# Swapping side chains on a minibinder for a DUF669 protein

The target is a DUF669 domain-containing protein from Eubacteriales.

Target sequence: MDNYAYLNALENDYQQAETAETGGRLPNGRYTAILNEARIYPPDEKKNYPRFSTSWVVTEGPYKGRFIYLSFNFTSQGFPYYKAFAKAVGVDVPHLAMLPDHLQDFSGKIGQLTLADDRQNPQYQRVFFDRLVGTGQVSDYLKPKAPASDPDFEPLPDEDDIPF

Starting binder: SEEEEAIEEAAEEAAEEAAKEYADVEPNEIVMAFFRVGGFDFQAPVERDPETGNLTVTAMYIPDDPDEPLLSYKFTFN

Co-folded model of the target and the binder:
Amino acid sequence: MDNYAYLNALENDYQQAETAETGGRLPNGRYTAILNEARIYPPDEKKNYPRFSTSWVVTEGPYKGRFIYLSFNFTSQGFPYYKAFAKAVGVDVPHLAMLPDHLQDFSGKIGQLTLADDRQNPQYQRVFFDRLVGTGQVSDYLKPKAPASDPDFEPLPDEDDIPF
Amino acid sequence: SEEEEAIEEAAEEAAEEAAKEYADVEPNEIVMAFFRVGGFDFQAPVERDPETGNLTVTAMYIPDDPDEPLLSYKFTFN
């Protein structure tokens, strides 16, 4: 039986700690955000069609810095919405096969997005692109992440890879 | 069908709302505003014709499942 007596010195800290809250979902409404990255995800076991996904960072207001994800199914039903989006942000290509070479052209677009409850399943939130409002530099809105620069989270002396 | 007629009526209302809200759209700009009208969801691209100055709104019905028909309704506002 292993000796865990060193845990006793931490008991008060353990009892005083509150459970960390995960961030809640963003409230429904309209947001100004900058497109961080566009990706194409291949078909997988659950979905036999590709998906075009964009990550966005809110640029202003009380939720500045939060991420929003907008995606389109690459299916006969999804292509009309994707094509309208691509045309609205000025990254329209004449042939679908050209799109992978133009994914970087999406980064830096600033748009208005609408978040609304899904009509059929209101516990899920849908994201819609409304309007292009400008362009910018994504780095101006991303929080720098330096794992060793936060004193409260300095690596332990013999740190193992912690899964969270 | 009766449902398609209801969707078309909601689409016209959504297009009217889009044309009013986005009347400032420029000729080289496309706006695709989201609207929920009559229990139906639309994305409604708004474009200004550079030759006439008219707004064109295409109310694109967002189906609940992939087997539903693709429906869109185009309206012009002077």

Every structure and every change in binding described here is a computational prediction, not a measurement.

## Y22F and E68D

Does the binder gain or lose affinity with Y22F and E68D? It is predicted to lose affinity, so the starting design remains the current lead.

Y22, in the binder's first helix, rests against target R131 and hydrogen-bonds to target Q112. Phenylalanine keeps the first contact but lacks the hydroxyl for the second. Binder loop position 68 has no lasting target contact either way, so the missing bond is the likelier cause, though neither swap is tested alone.

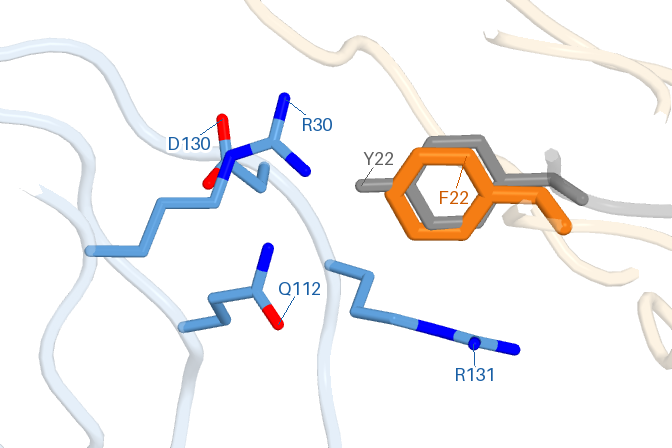
Y22F with target R30, Q112, D130 and R131, showing the old side chain in gray, the new in orange and target residues in blue. The close-ups each come from a single predicted structure, whose polar contacts are dashed; a bond that most other predictions lack is treated as absent in the text.

## F34Y, P66E and L71R

Do F34Y, P66E and L71R tighten or loosen the modelled complex? They tighten it, and this candidate becomes the current lead.

On the binder's first strand, tyrosine preserves phenylalanine's contacts with target T114, A116 and F128 and its backbone hydrogen bond to D130. Binder loop residue 66 goes from grazing target Q77 to lying against F164, while strand position 71 stays off the interface. Binder M32 also picks up target F129. No single swap can take the credit.

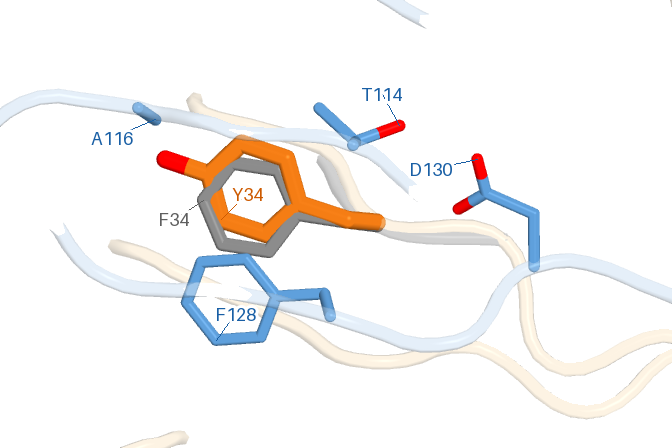
F34Y with target T114, A116, F128 and D130.

## I30T

What does I30T do to binding strength? Predicted strength decreases, and the swap is dropped.

The binder's loop isoleucine leans on K87 and A88 in a target helix. Smaller, more polar threonine keeps only A88. A salt bridge appears between binder E47 and target K87, but apparently does not compensate in this design.

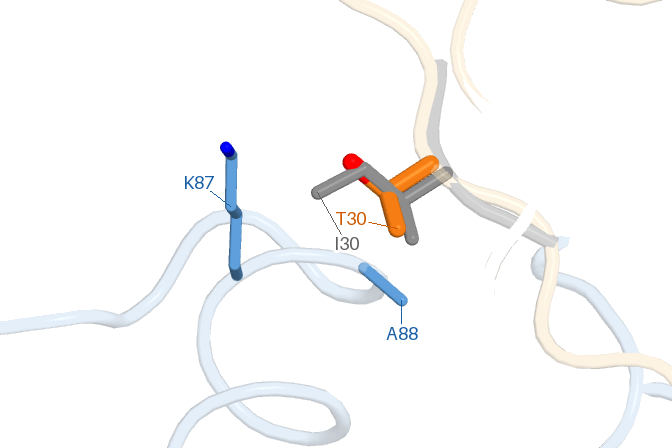
I30T with target K87 and A88.

## K20E

Does the K20E candidate gain or lose affinity against the current lead? It is computed to lose affinity and is set aside.

The swap reverses a charge in the binder's first helix, but neither side chain has a stable target partner. The contacts do not explain this result.

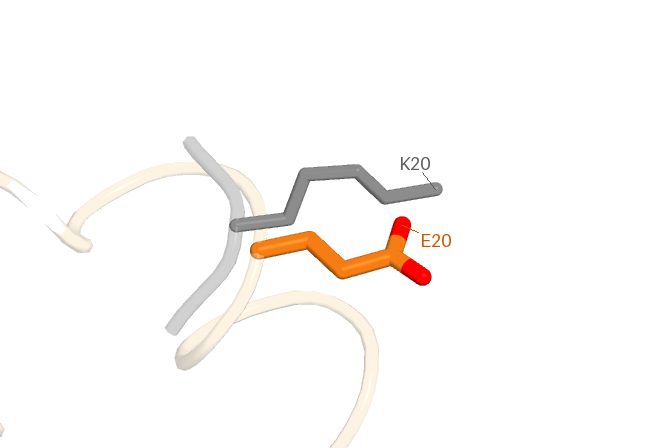
K20E, with no target residue near enough to draw.

## D24G and T76I

Is the complex tighter or looser with D24G and T76I? It is predicted to be far looser, so neither swap is kept.

Binder loop residue D24 forms a salt bridge with target R131, while T76, on the binder's fourth strand, has no regular partner. Glycine removes the charge and makes the loop more flexible, both plausible costs. However, this candidate cannot be placed reliably on the target, so its contacts are unknown.

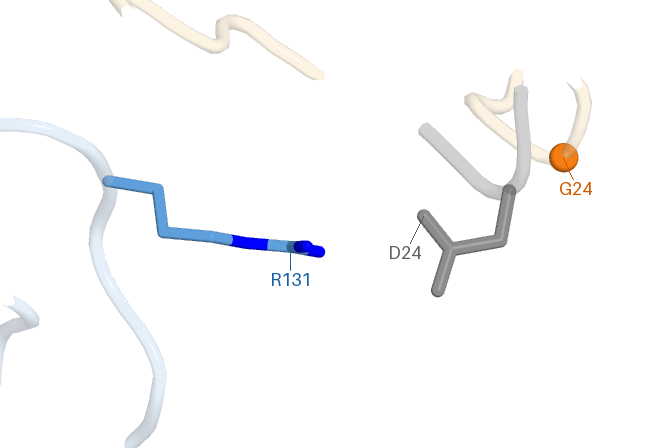
D24G with target R131.

## E29D, D41M and D65S

How do E29D, D41M and D65S affect binding strength? Expected strength falls sharply, and the current lead stands.

In the lead, loop residue E29 pairs with target R131, strand residue D41 skims target R119, and loop residue D65 has no firm contact. Shortening one acid and removing two may weaken attraction to those arginines, but the new binding arrangement is too uncertain to tell.

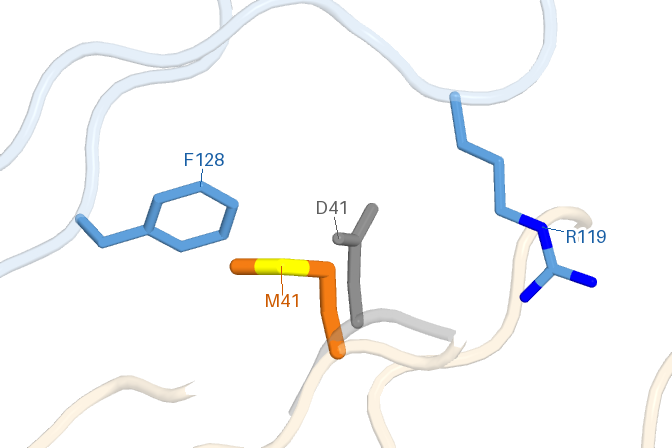
D41M with target R119 and F128.

## D64Q

Is affinity gained or lost with D64Q? The prediction is a loss, so D64 stays.

This binder loop aspartate makes a salt bridge to target R119 and a hydrogen bond to target Q120. Longer, neutral glutamine makes neither and simply rests against R119. It may fit this spot less well, though length and charge change together here.

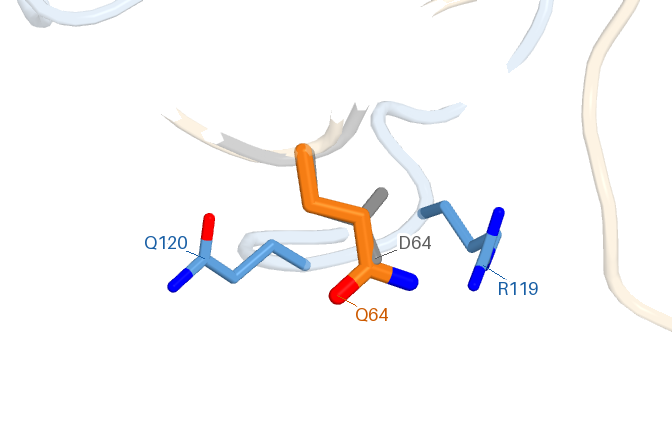
D64Q with target R119 and Q120.

## P45V

Does P45V tighten or loosen the modelled complex? It tightens it greatly, giving a new current lead.

P45, on the binder's second strand, has no persistent target contact, and valine only brushes target A84. That seems too little for so large a gain. The benefit may lie within the binder: proline lacks the backbone NH used in strand pairing, whereas valine suits a β-sheet well.

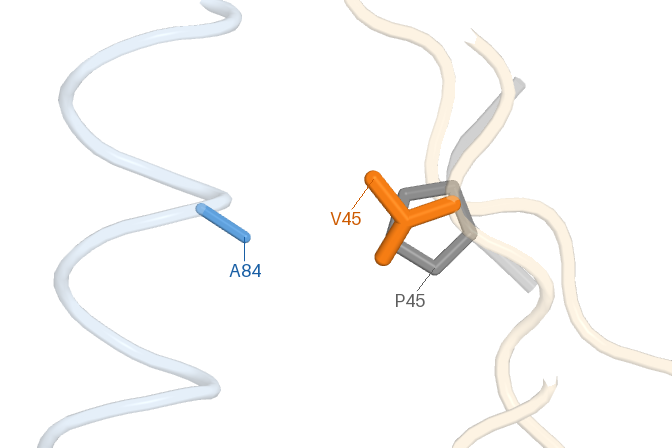
P45V with target A84.

## I30T and D64A

What is the impact of I30T with D64A on binding strength? Computed strength increases, and both loop swaps join the current lead.

This time binder T30 holds both target K87 and A88. Binder A64 gives up the salt bridge and only grazes target R119 and Q120. Elsewhere, binder E47 pairs with target K87, binder Y61 hydrogen-bonds to target R119, and binder L70 meets target Y81.

I30T alone did worse earlier, as did D64Q. Perhaps a small alanine lets R119 settle against Y61 where glutamine did not. But V45 is now present too, so the cause cannot be isolated.

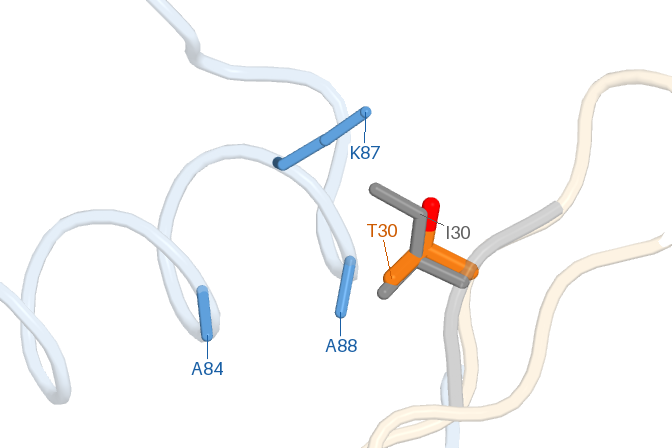
I30T with target A84, K87 and A88.

## E21P and E29K

Does a candidate with E21P and E29K gain or lose affinity? It suffers a large predicted loss and is discarded.

Binder E21 and E29 form salt bridges with target R30 and R131 respectively, and both disappear. Proline may distort the binder's helix, while a loop lysine may repel R131. Binder D24 and V31 also lose R131, and binder Y34 loses target A116, although binder A33 gains a backbone bond to target D130.

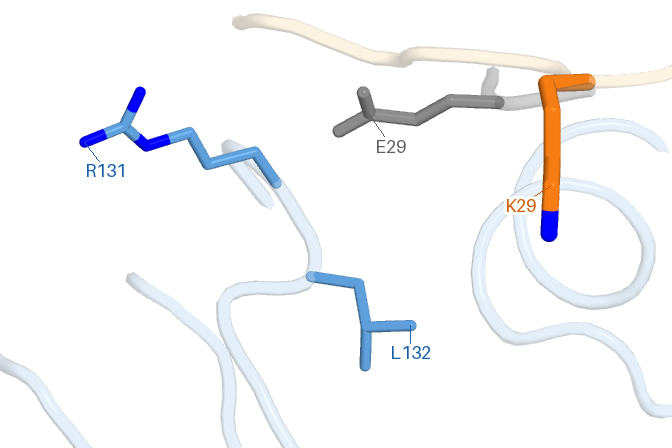
E29K with target R131 and L132.

## M32Y, D41A and D65E

Do M32Y, D41A and D65E tighten or loosen the complex? In the model they loosen it greatly, leaving the current lead unchanged.

M32, on the binder's first strand, nestles against target A84, F85 and F129, with a backbone bond to D130. Binder D41 lies against target R119, and binder D65 skims target Q120 and P163. A rigid tyrosine may not fit where flexible methionine does, but without a trustworthy structure, any of the swaps could be responsible.

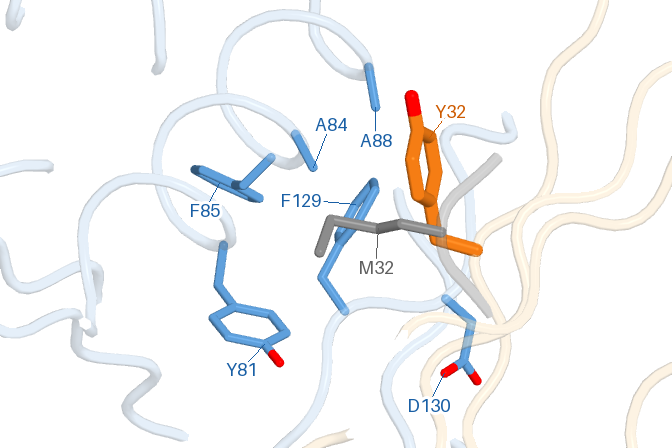
M32Y with target Y81, A84, F85, A88, F129 and D130.

## M32V, I62M and E66R

What happens to binding strength with M32V, I62M and E66R? Predicted strength drops steeply, and none is carried forward.

Binder V32 keeps the backbone bond but trades target F85 for A88, suggesting that it lacks methionine's reach. In the binder's loop, M62 retains target F128 and exchanges F164 for Y81, while R66 gains a hydrogen bond to target N73. Losing the phenylalanine contacts may outweigh these additions.

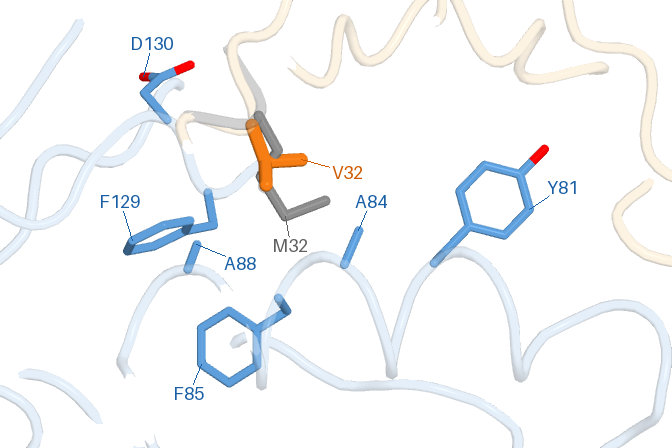
M32V with target Y81, A84, F85, A88, F129 and D130.

## Y61R

Does the Y61R candidate gain or lose affinity? It is expected to lose a great deal, so Y61 stays.

On the binder's third strand, arginine keeps the backbone bond to target Y81 but loses tyrosine's hydrogen bond to target R119. Binder D41 loses R119 as well. The new positive charge may push that target arginine away.

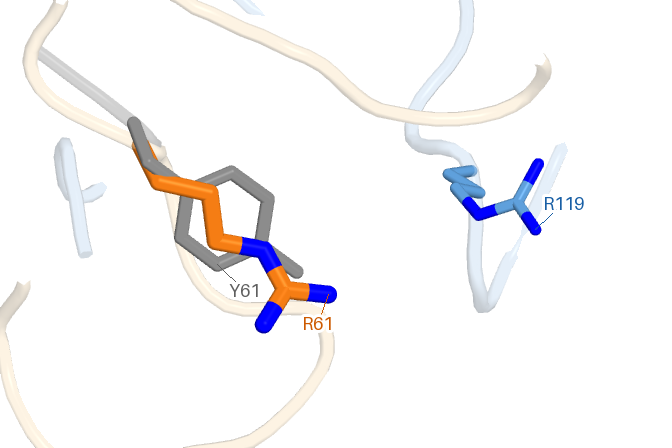
Y61R with target R119.

## Y34M, I62W and P63E

Is the modelled complex tighter or looser with Y34M, I62W and P63E? It is much looser, and the current lead holds.

Binder M34 retains only target F128, losing T114, A116 and the bond to D130. In the binder's loop, W62 leaves target F128 and F164 and just brushes Y81, while E63 loses proline's contact with target P163. Binder E21's salt bridge and Y61's hydrogen bonds vanish too, although V45 sits closer against target A84. Such scattered losses suggest that the new shapes shift the whole fit.

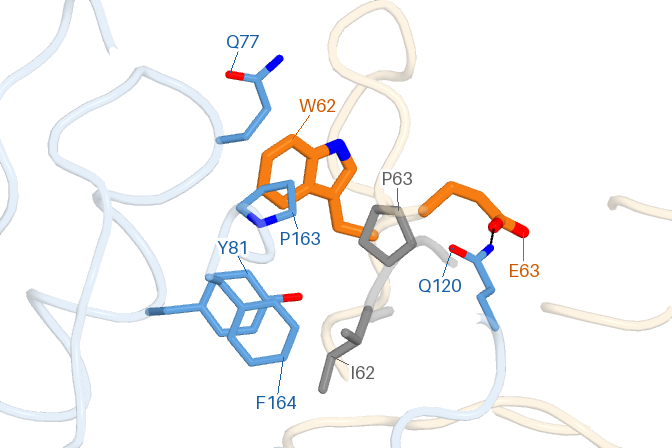
I62W and P63E, with the old binder overlaid on the new pose, beside target Q77, Y81, Q120, P163 and F164.

## T30W and R36Q

How does binding strength respond to T30W and R36Q? Computed strength decreases greatly, and both swaps are dropped.

Bulky W30 in the binder's loop adds target A84 to K87 and A88, while Q36 on its first strand loses arginine's hydrogen bond to the target D117 backbone. Binder E47 loses target K87, and binder I62 loses target F164. New hydrogen bonds from binder Y22 and A33 to target Q112 and D130 apparently fall short. Either swap could be the costly one.

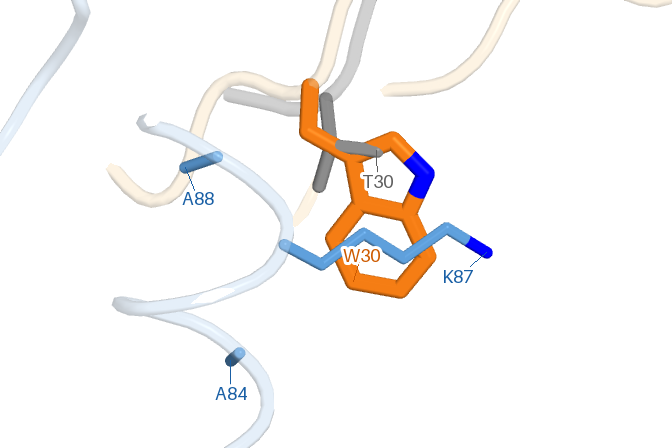
T30W with target A84, K87 and A88.

## The resulting design

The best design is the lead reached with I30T and D64A, which also carries F34Y, P45V, P66E and L71R. It is predicted to bind far better than the start, with a confidently modelled interface.

Final sequence: SEEEEAIEEAAEEAAEEAAKEYADVEPNETVMAYFRVGGFDFQAVVERDPETGNLTVTAMYIPADEDEPLRSYKFTFN

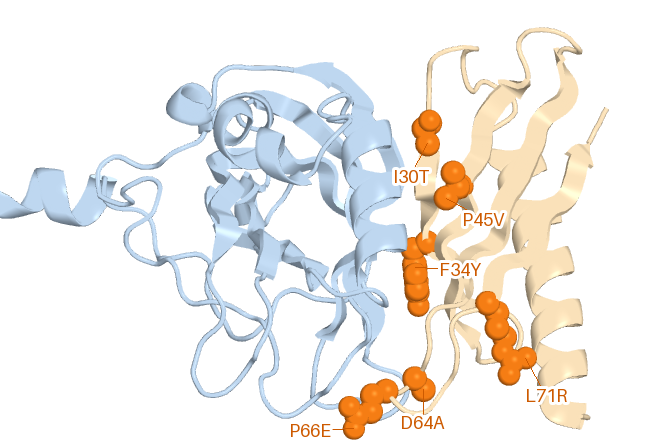
The final complex, with the target pale blue, the binder pale orange and side chains that differ from the start as orange spheres.

## What this target wants

The predictions favor a hydrophobic center: methionine at binder position 32 against target A84, F85 and F129, and an aromatic ring at 34 over target T114, A116 and F128, both with backbone bonds to target D130. Binder I62 and P63 extend the nonpolar contact to target F164 and P163. Valine in place of proline at strand position 45 is the clearest single gain.

Around that center, the favored designs give the target's arginines partners: binder E21 for R30, D24 and E29 for R131, and D41 and Y61 for R119. They also keep binder Y22, K20 and R36, the last bonding to the target backbone. Small residues at binder positions 30 and 64 work together in the V45 background, so a salt bridge from 64 is dispensable there.

The predictions argue most directly against arginine at binder position 61. With less certainty, because those swaps came in groups, they also disfavor altering the acids facing target R30 and R131, replacing binder M32 with tyrosine or valine, and putting tryptophan at binder position 30 or 62.